A nanobody against the ribonuclease VapC

The starting design was a nanobody, a single antibody domain, and the model could not settle on how it sat against its target, the bacterial ribonuclease VapC.

Target sequence: MIVDCFIDTNVLVYAISGAPDEAEKARQAREIVARRKFGTSGQVLQEFFVVATRKIRRGISVEQALQIIDEFDDLPCVPTDAQLVREGILASQRFNISYWDGAILAAAEKLRAPILYTEDLSHDKMYGSVRVVNPFKAH

Starting nanobody: EVQLVESGGGLVQTGGSLRLSCTASGSDSSIDIMGWYRQVPGTQYELVAGINSDGSAKYEDSVKGRFTISRDNAKNTLYLQMNSLKPEDTGMYYCAGFRYSRMSTSWGQGTQVTVSS

Backbone model:
């Protein structure tokens, strides 16, 4: 399946946010996920579960988190295996960024996603074949 | 599929009040996050007020102190009490709801609010 983009954890987290002060970011994130043309990775889904089940701002139940993850069963998800870890390390060295950001970029490249949506990294910059876009910046 | 049905719009004079209601119906009609958006002619949609399932609310600055959003989770119903209405509040008001289990947003058909000077 060809994807239009790859999403970082914080896009999923904003999409399910009930916090009043995140309402505009939630709206923007929901527009991205509603297209259902995005990729993820094992890392993104693991981080989503941990953050989303915390109670203070976005506390969804374990059952709800599993239900959300199941909604993405038909979308590409890059597994975290030794090959992806190697590619993430190389990306982190190439771009002088954290391992975790390197792994997200490596997963996006594996899916040939032209865009990575994230609040991190440099907005509107190419990292290899992937353009990073912060979807929450005003245009 | 969830349907949202708004009611309570109408014509009112400056300084008047209206109460909008929005009820979710259909199979599996539980809504996690609900809000009111408005479209003033010639502009983009704007969030007027939003509320999550625990009752926490956010308001656009121009309506703070005049509008109050509330919800009844047992009835899947959202309310917007609009007081001290001004001509600039004129627009089409839409109820929107978001469900975590489907990662989807539902919109109502809208209800017109017109504030005459």
């Amino acid at each position: 399946m060809i994807v239009d983009c790859f999403i970082d954890t914080n896009v999923l987290v904003y999409a399910i946010s009930g916090a009043p002060d995140e309402a505009e970011k939630a709206r923007q994130a929901r527009e991205i996920v509603a297209r259902r043309k995005f990729g993820t990775s094992g890392q993104v889904l693991q981080e989503f579960f941990v953050v989303a089940t915390r109670k203070i701002r976005r506390g969804i139940s374990v059952e709800q988190a599993l239900q959300i993850i199941d909604e993405f069963d038909d979308l590409p998800c890059v597994p975290t295996d030794a090959q992806l870890v190697r590619e993430g390390i190389l990306a982190s060295q190439r771009f002088n960024i954290s391992y975790w950001d390197g792994a997200i970029l490596a997963a996006a490249e594996k899916l040939r996603a032209p865009i990575l949506y994230t609040e991190d990294l440099s907005h509107d910059k190419m990292y290899g074949s992937v353009r990073v876009v912060n979807p929450f910046k005003a245009h | 599929e969830v349907q949202l049905v708004e009611s309570g719009g109408g014509l009112v004079q400056t300084g008047g009040s209206l109460r909008l209601s929005c009820t979710a119906s259909g199979s599996d009609s539980s809504i996690d996050i609900m809000g009111w958006y408005r479209q003033v002619p010639g502009t983009q949609y704007e969030l007027v007020a939003g509320i999550n399932s625990d009752g926490s609310a956010k308001y656009e600055d121009s309506v703070k102190g005049r509008f109050t959003i509330s919800r009844d989770n047992a009835k899947n119903t959202l309310y917007l009490q609009m007081n001290s209405l001004k001509p600039e509040d004129t627009g089409m008001y839409y109820c929107a709801g978001f469900r975590y289990s489907r990662m989807s947003t539902s919109w109502g058909q809208g209800t017109q609010v017109t504030v005459s000077s």

All structures were predicted, and each mutation's effect was judged by computation, with nothing measured. Residues are numbered sequentially along each chain, without an antibody scheme. Each mutant was built on and compared with the best design so far, called the reference.

The first mutant changed I to L at position 33, in CDR1, and A to T at position 57, in CDR2, and computed binding went up. A defined pose emerged, with the binder's L33 resting on target G18 and its T57 just brushing target P20. Leucine's shape may have suited that loop, though either mutation could have contributed. This became the reference.

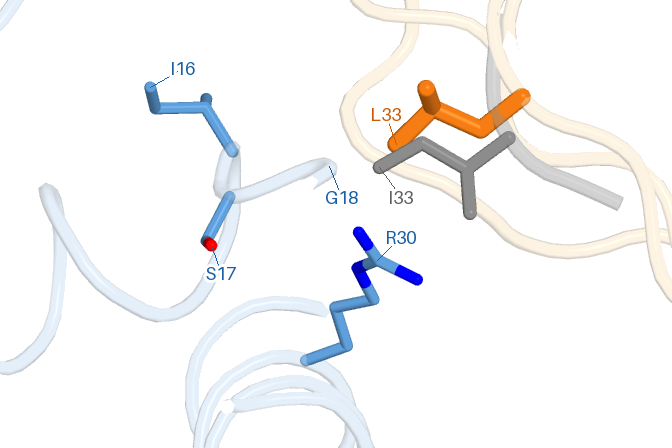
I to L at binder position 33 near target I16, S17, G18 and R30, with the old side chain gray, the new one orange and target residues blue. Only one of the repeated predictions is pictured each time, with dashes for its possible hydrogen bonds; only those that persist from model to model count as bonds in the text.

In CDR3, F to E at position 98 and Y to H at position 100 made the modelled interaction much weaker. The binder's F98 had lain against target A15 and R30, while Y100 had hydrogen-bonded to the backbone of target I16 and nestled among I16, I60, Q64 and I68. With more polar replacements on this largely greasy surface, no reliable pose remained.

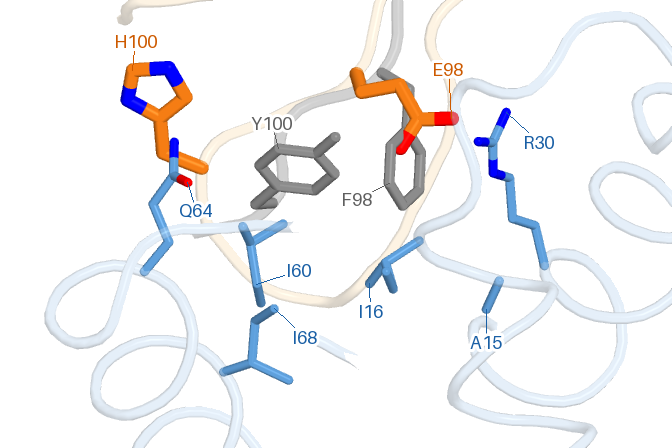
F to E at 98 and Y to H at 100, overlaid on the reference pose near target I16, R30, I60 and I68.

With S to D at position 56 and T back to A at position 57, computed binding rose sharply. The binder's S56 had hydrogen-bonded to target R58; D56 lay against that arginine and formed a salt bridge, a plausible source of the gain. Binder A57 made no lasting contact, and binder K58 moved from target P20 to A19. Both mutations were carried forward.

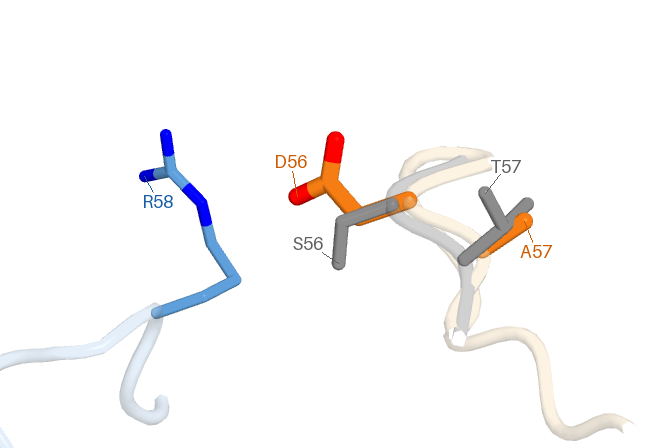
S to D at 56 and T to A at 57 near target R58, with the old binder overlaid on the new pose.

D to N at position 56, paired with R to F at position 102 in CDR3, sent computed binding far down. The binder's D56 had paired with target R58 and its R102 had grazed target E71, but the mutant could not be placed with confidence. Asparagine has aspartate's shape without its charge, which may explain the loss, although the phenylalanine could share the blame.

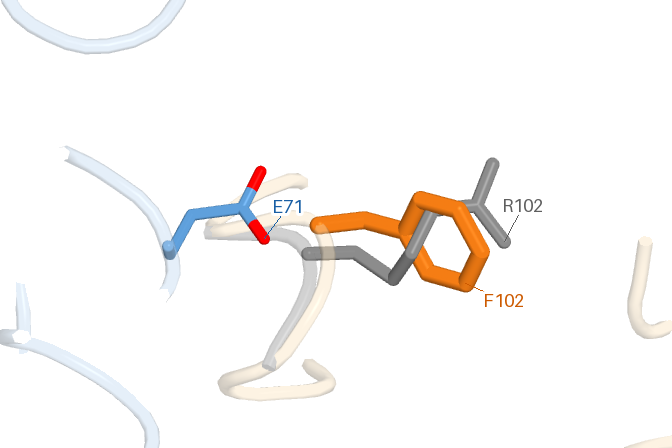
R to F at 102, overlaid on the reference pose beside target E71.

The modelled interaction weakened with Y to K at position 59 and R to K at position 102. Before and after, these binder positions only skimmed target P20 and E71, respectively, while binder K58 picked up contact with P20. The contacts did not explain the decline.

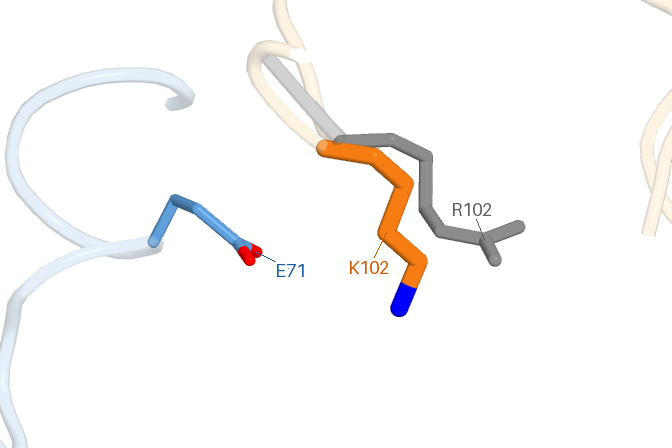
R to K at 102 beside target E71.

Back in CDR1, D to E at position 32 and L to I at position 33 lowered computed binding. The longer E32 brushed target Q67 as well as Q64, and I33 leaned on target I16 where leucine had covered G18. Isoleucine branches nearer the backbone and may have fitted less well, but its effect was not isolated.

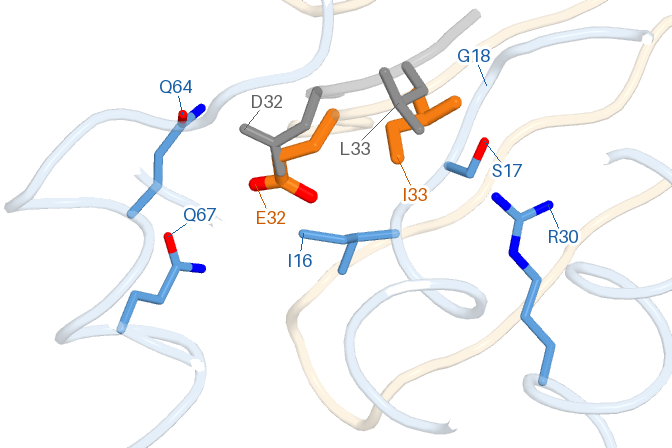
D to E at 32 and L to I at 33 near target I16, G18, Q64 and Q67.

Then came K to D at position 58 and R to Q at position 102, and the modelled interaction grew much stronger. The binder's lysine had touched target A19 and hydrogen-bonded to the backbone of target R57. Aspartate kept the A19 contact and formed salt bridges with target R57 and R58, so a positive charge beside arginines had given way to a complementary one.

Binder A57 also gained a backbone hydrogen bond to target R58, and binder Y100 regained its bond to target I16. Since Q102 stayed at the fringe of target E71, the charge reversal seemed the likelier cause. This mutant became the reference.

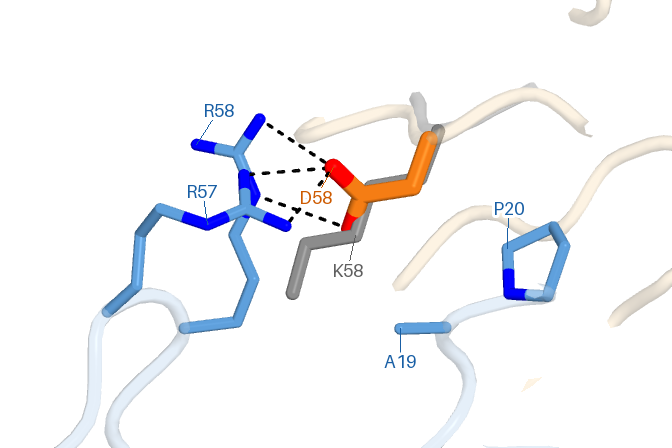
K to D at binder position 58 near target A19, P20, R57 and R58.

Computed binding fell steeply with L to D at position 33 and D to S at position 58. Binder D33 left target G18 for salt bridges with R30 and R58, while binder S58 gave up the arginine pairing and rested on target P20. The pose shifted, bringing binder Y37 onto target R27 and binder N52 onto G18, but breaking binder D32's hydrogen bond to Q64 and framework L47's contact with P20 and A23. The new salt bridges apparently could not repay those losses.

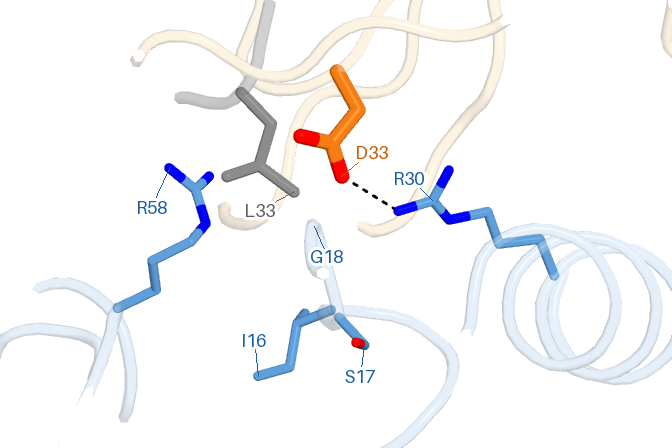
L to D at 33 near target G18, R30 and R58.

D to A at position 58, with Y to F at position 100, gave a weaker modelled interaction. Binder A58 touched target A19 and R58 but could form no salt bridge. Binder F100 kept tyrosine's packing but, lacking the hydroxyl, lost the bond to target I16. Binder D56 and M103 also slipped off target R58 and I68, respectively. The preserved ring may have limited the damage.

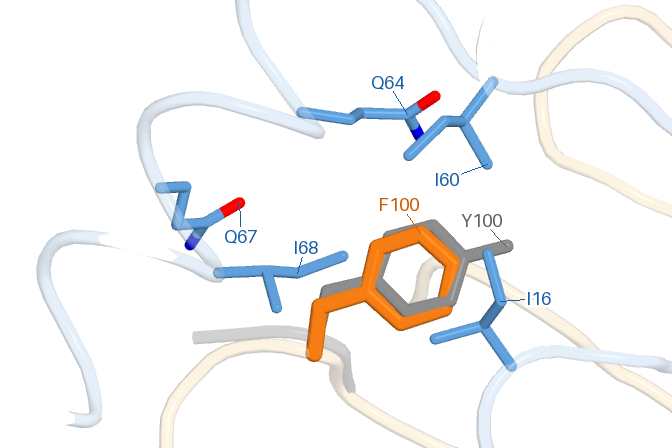
Y to F at 100 among target I16, I60, Q64 and I68.

A to T at position 57 and D to Y at position 58 drove computed binding down heavily. Binder T57 lost alanine's backbone bond to target R58, and binder Y58 lay on target P20, paired with neither arginine. Binder D56 recovered a salt bridge to target R58 and binder F98 reached target A15, but these evidently did not compensate.

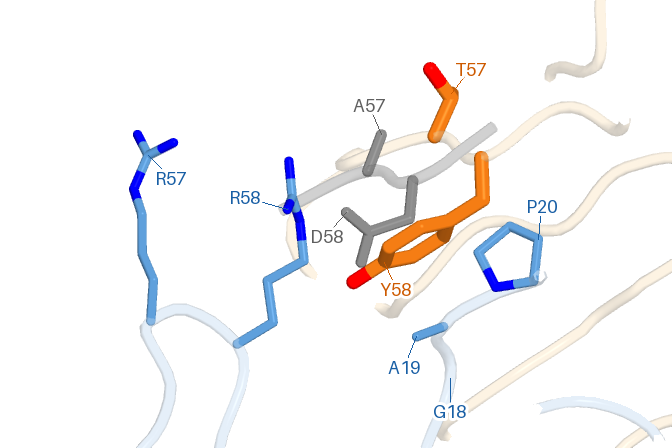
A to T at 57 and D to Y at 58 near target A19, P20, R57 and R58.

S to R at position 53, in CDR2, and Q to S at position 102 left computed binding essentially unchanged. Old and new side chains alike only grazed target Q64 and E71, respectively, suggesting that both positions lay at a tolerant rim. The reference was retained.

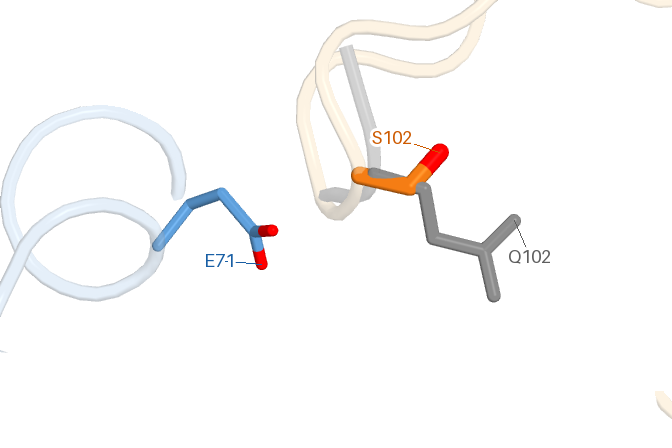
Q to S at 102 beside target E71.

The modelled interaction became far weaker with F to W at position 98 and Y to T at position 100. Binder F98 had rested on target R30 and Y100 had filled the patch around target I16, but now no dependable pose was found. Threonine was probably too short for that patch, and tryptophan may have been too bulky.

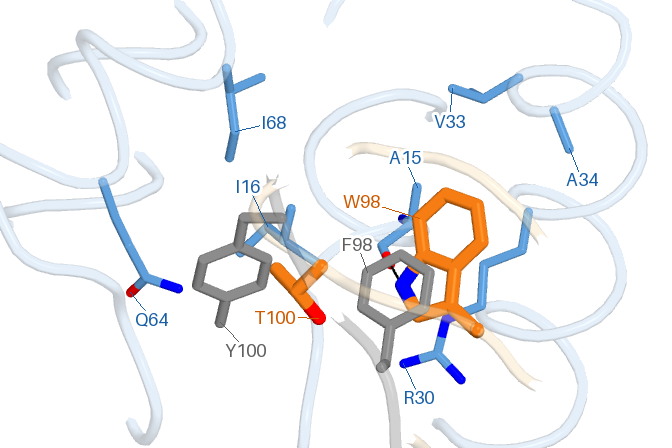
F to W at 98 and Y to T at 100 near target A15, I16, R30 and I68.

With A to K at position 57 and Y to F at position 59, computed binding dropped a long way. Binder K57 lost the backbone bond to target R58 and merely brushed target R57, perhaps repelled by their like charge. Binder F59 skimmed target P20, as tyrosine had. Elsewhere, binder D32 and Y100 lost their hydrogen bonds, and D56 came off target R58.

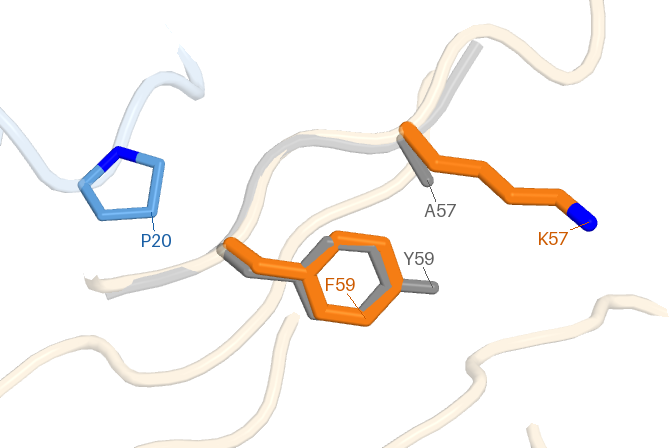
A to K at 57 and Y to F at 59 near target P20.

N to Y at position 52, in CDR2, and Y to L at position 100 greatly weakened the modelled interaction. Where asparagine had hardly reached target R58, binder Y52 pressed against it and hydrogen-bonded to the backbone of target G18. Binder L100 touched the same patch as tyrosine but lost the bond to target I16. Binder D32 and A57 lost their hydrogen bonds too, so the bulk at 52 may have disturbed the fit.

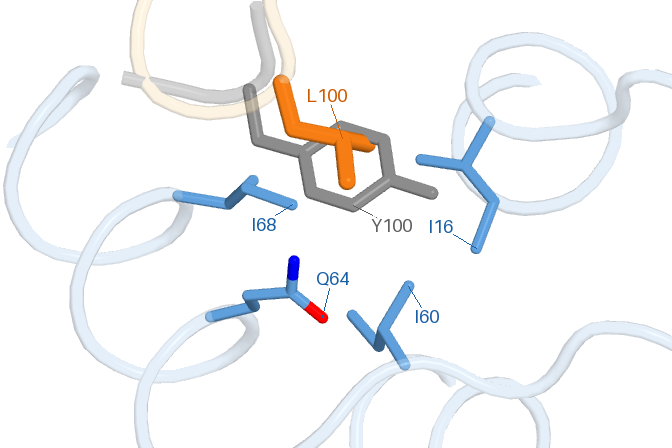
Y to L at 100 among target I16, I60, Q64 and I68.

D to I at position 58 and S to Y at position 101, in CDR3, cut computed binding severely. Binder I58 lay against target P20 and R58 without salt bridges, and binder D56 lost its contact with that arginine. Binder Y101, like serine, hardly met target E71, which pointed to the missing charge as the likelier cause.

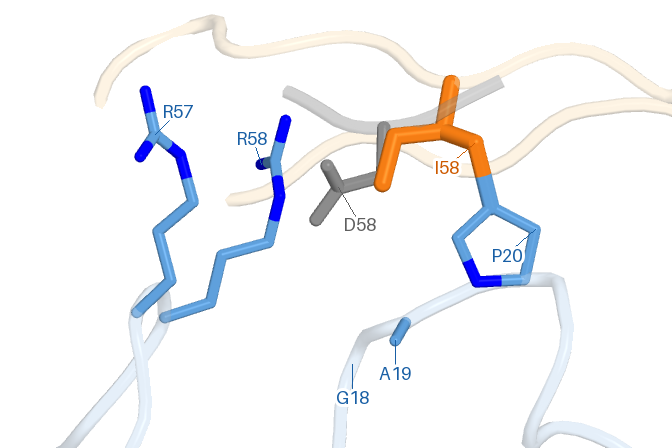
D to I at binder position 58 near target A19, P20, R57 and R58.

The best design overall was therefore the seventh mutant, which differed from the start by L33, D56, D58 and Q102. It had a confidently modelled interface and far stronger predicted binding.

Final nanobody: EVQLVESGGGLVQTGGSLRLSCTASGSDSSIDLMGWYRQVPGTQYELVAGINSDGDADYEDSVKGRFTISRDNAKNTLYLQMNSLKPEDTGMYYCAGFRYSQMSTSWGQGTQVTVSS

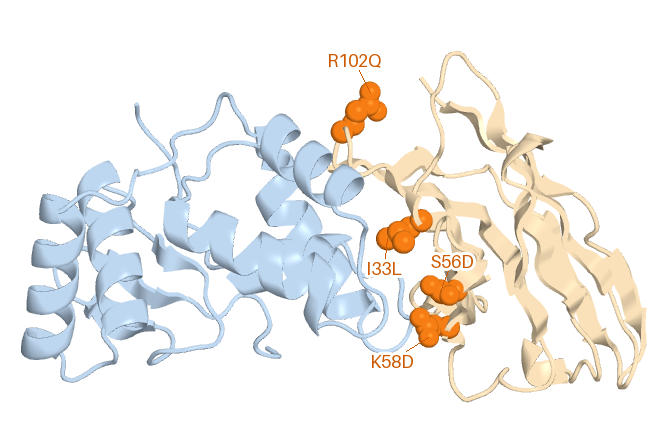
The final complex, with the target pale blue, the binder pale orange and side chains that differ from the start as orange spheres.

So what did this target want? Because mutations came in pairs, each preference remains an inference. The predictions favored acidic CDR2 side chains facing target R57 and R58: aspartate at binder positions 56 and 58, with a small alanine between them. They favored a hydrophobic CDR3, with Y100 packing around target I16, I60 and I68 while hydrogen-bonding to I16, F98 on target R30, and M103 against target I16, V33, I68 and F72. Binder L33 on target G18, D32 bonded to target Q64, and L47 on target P20 and A23 completed the interface.

The predictions argued against removing the negative charge at binder 56 or 58, putting lysine at 57 or 58, replacing the tyrosine at 100, or adding contacts at the cost of the established fit. Binder positions 53 and 102 appeared to leave more room for variation.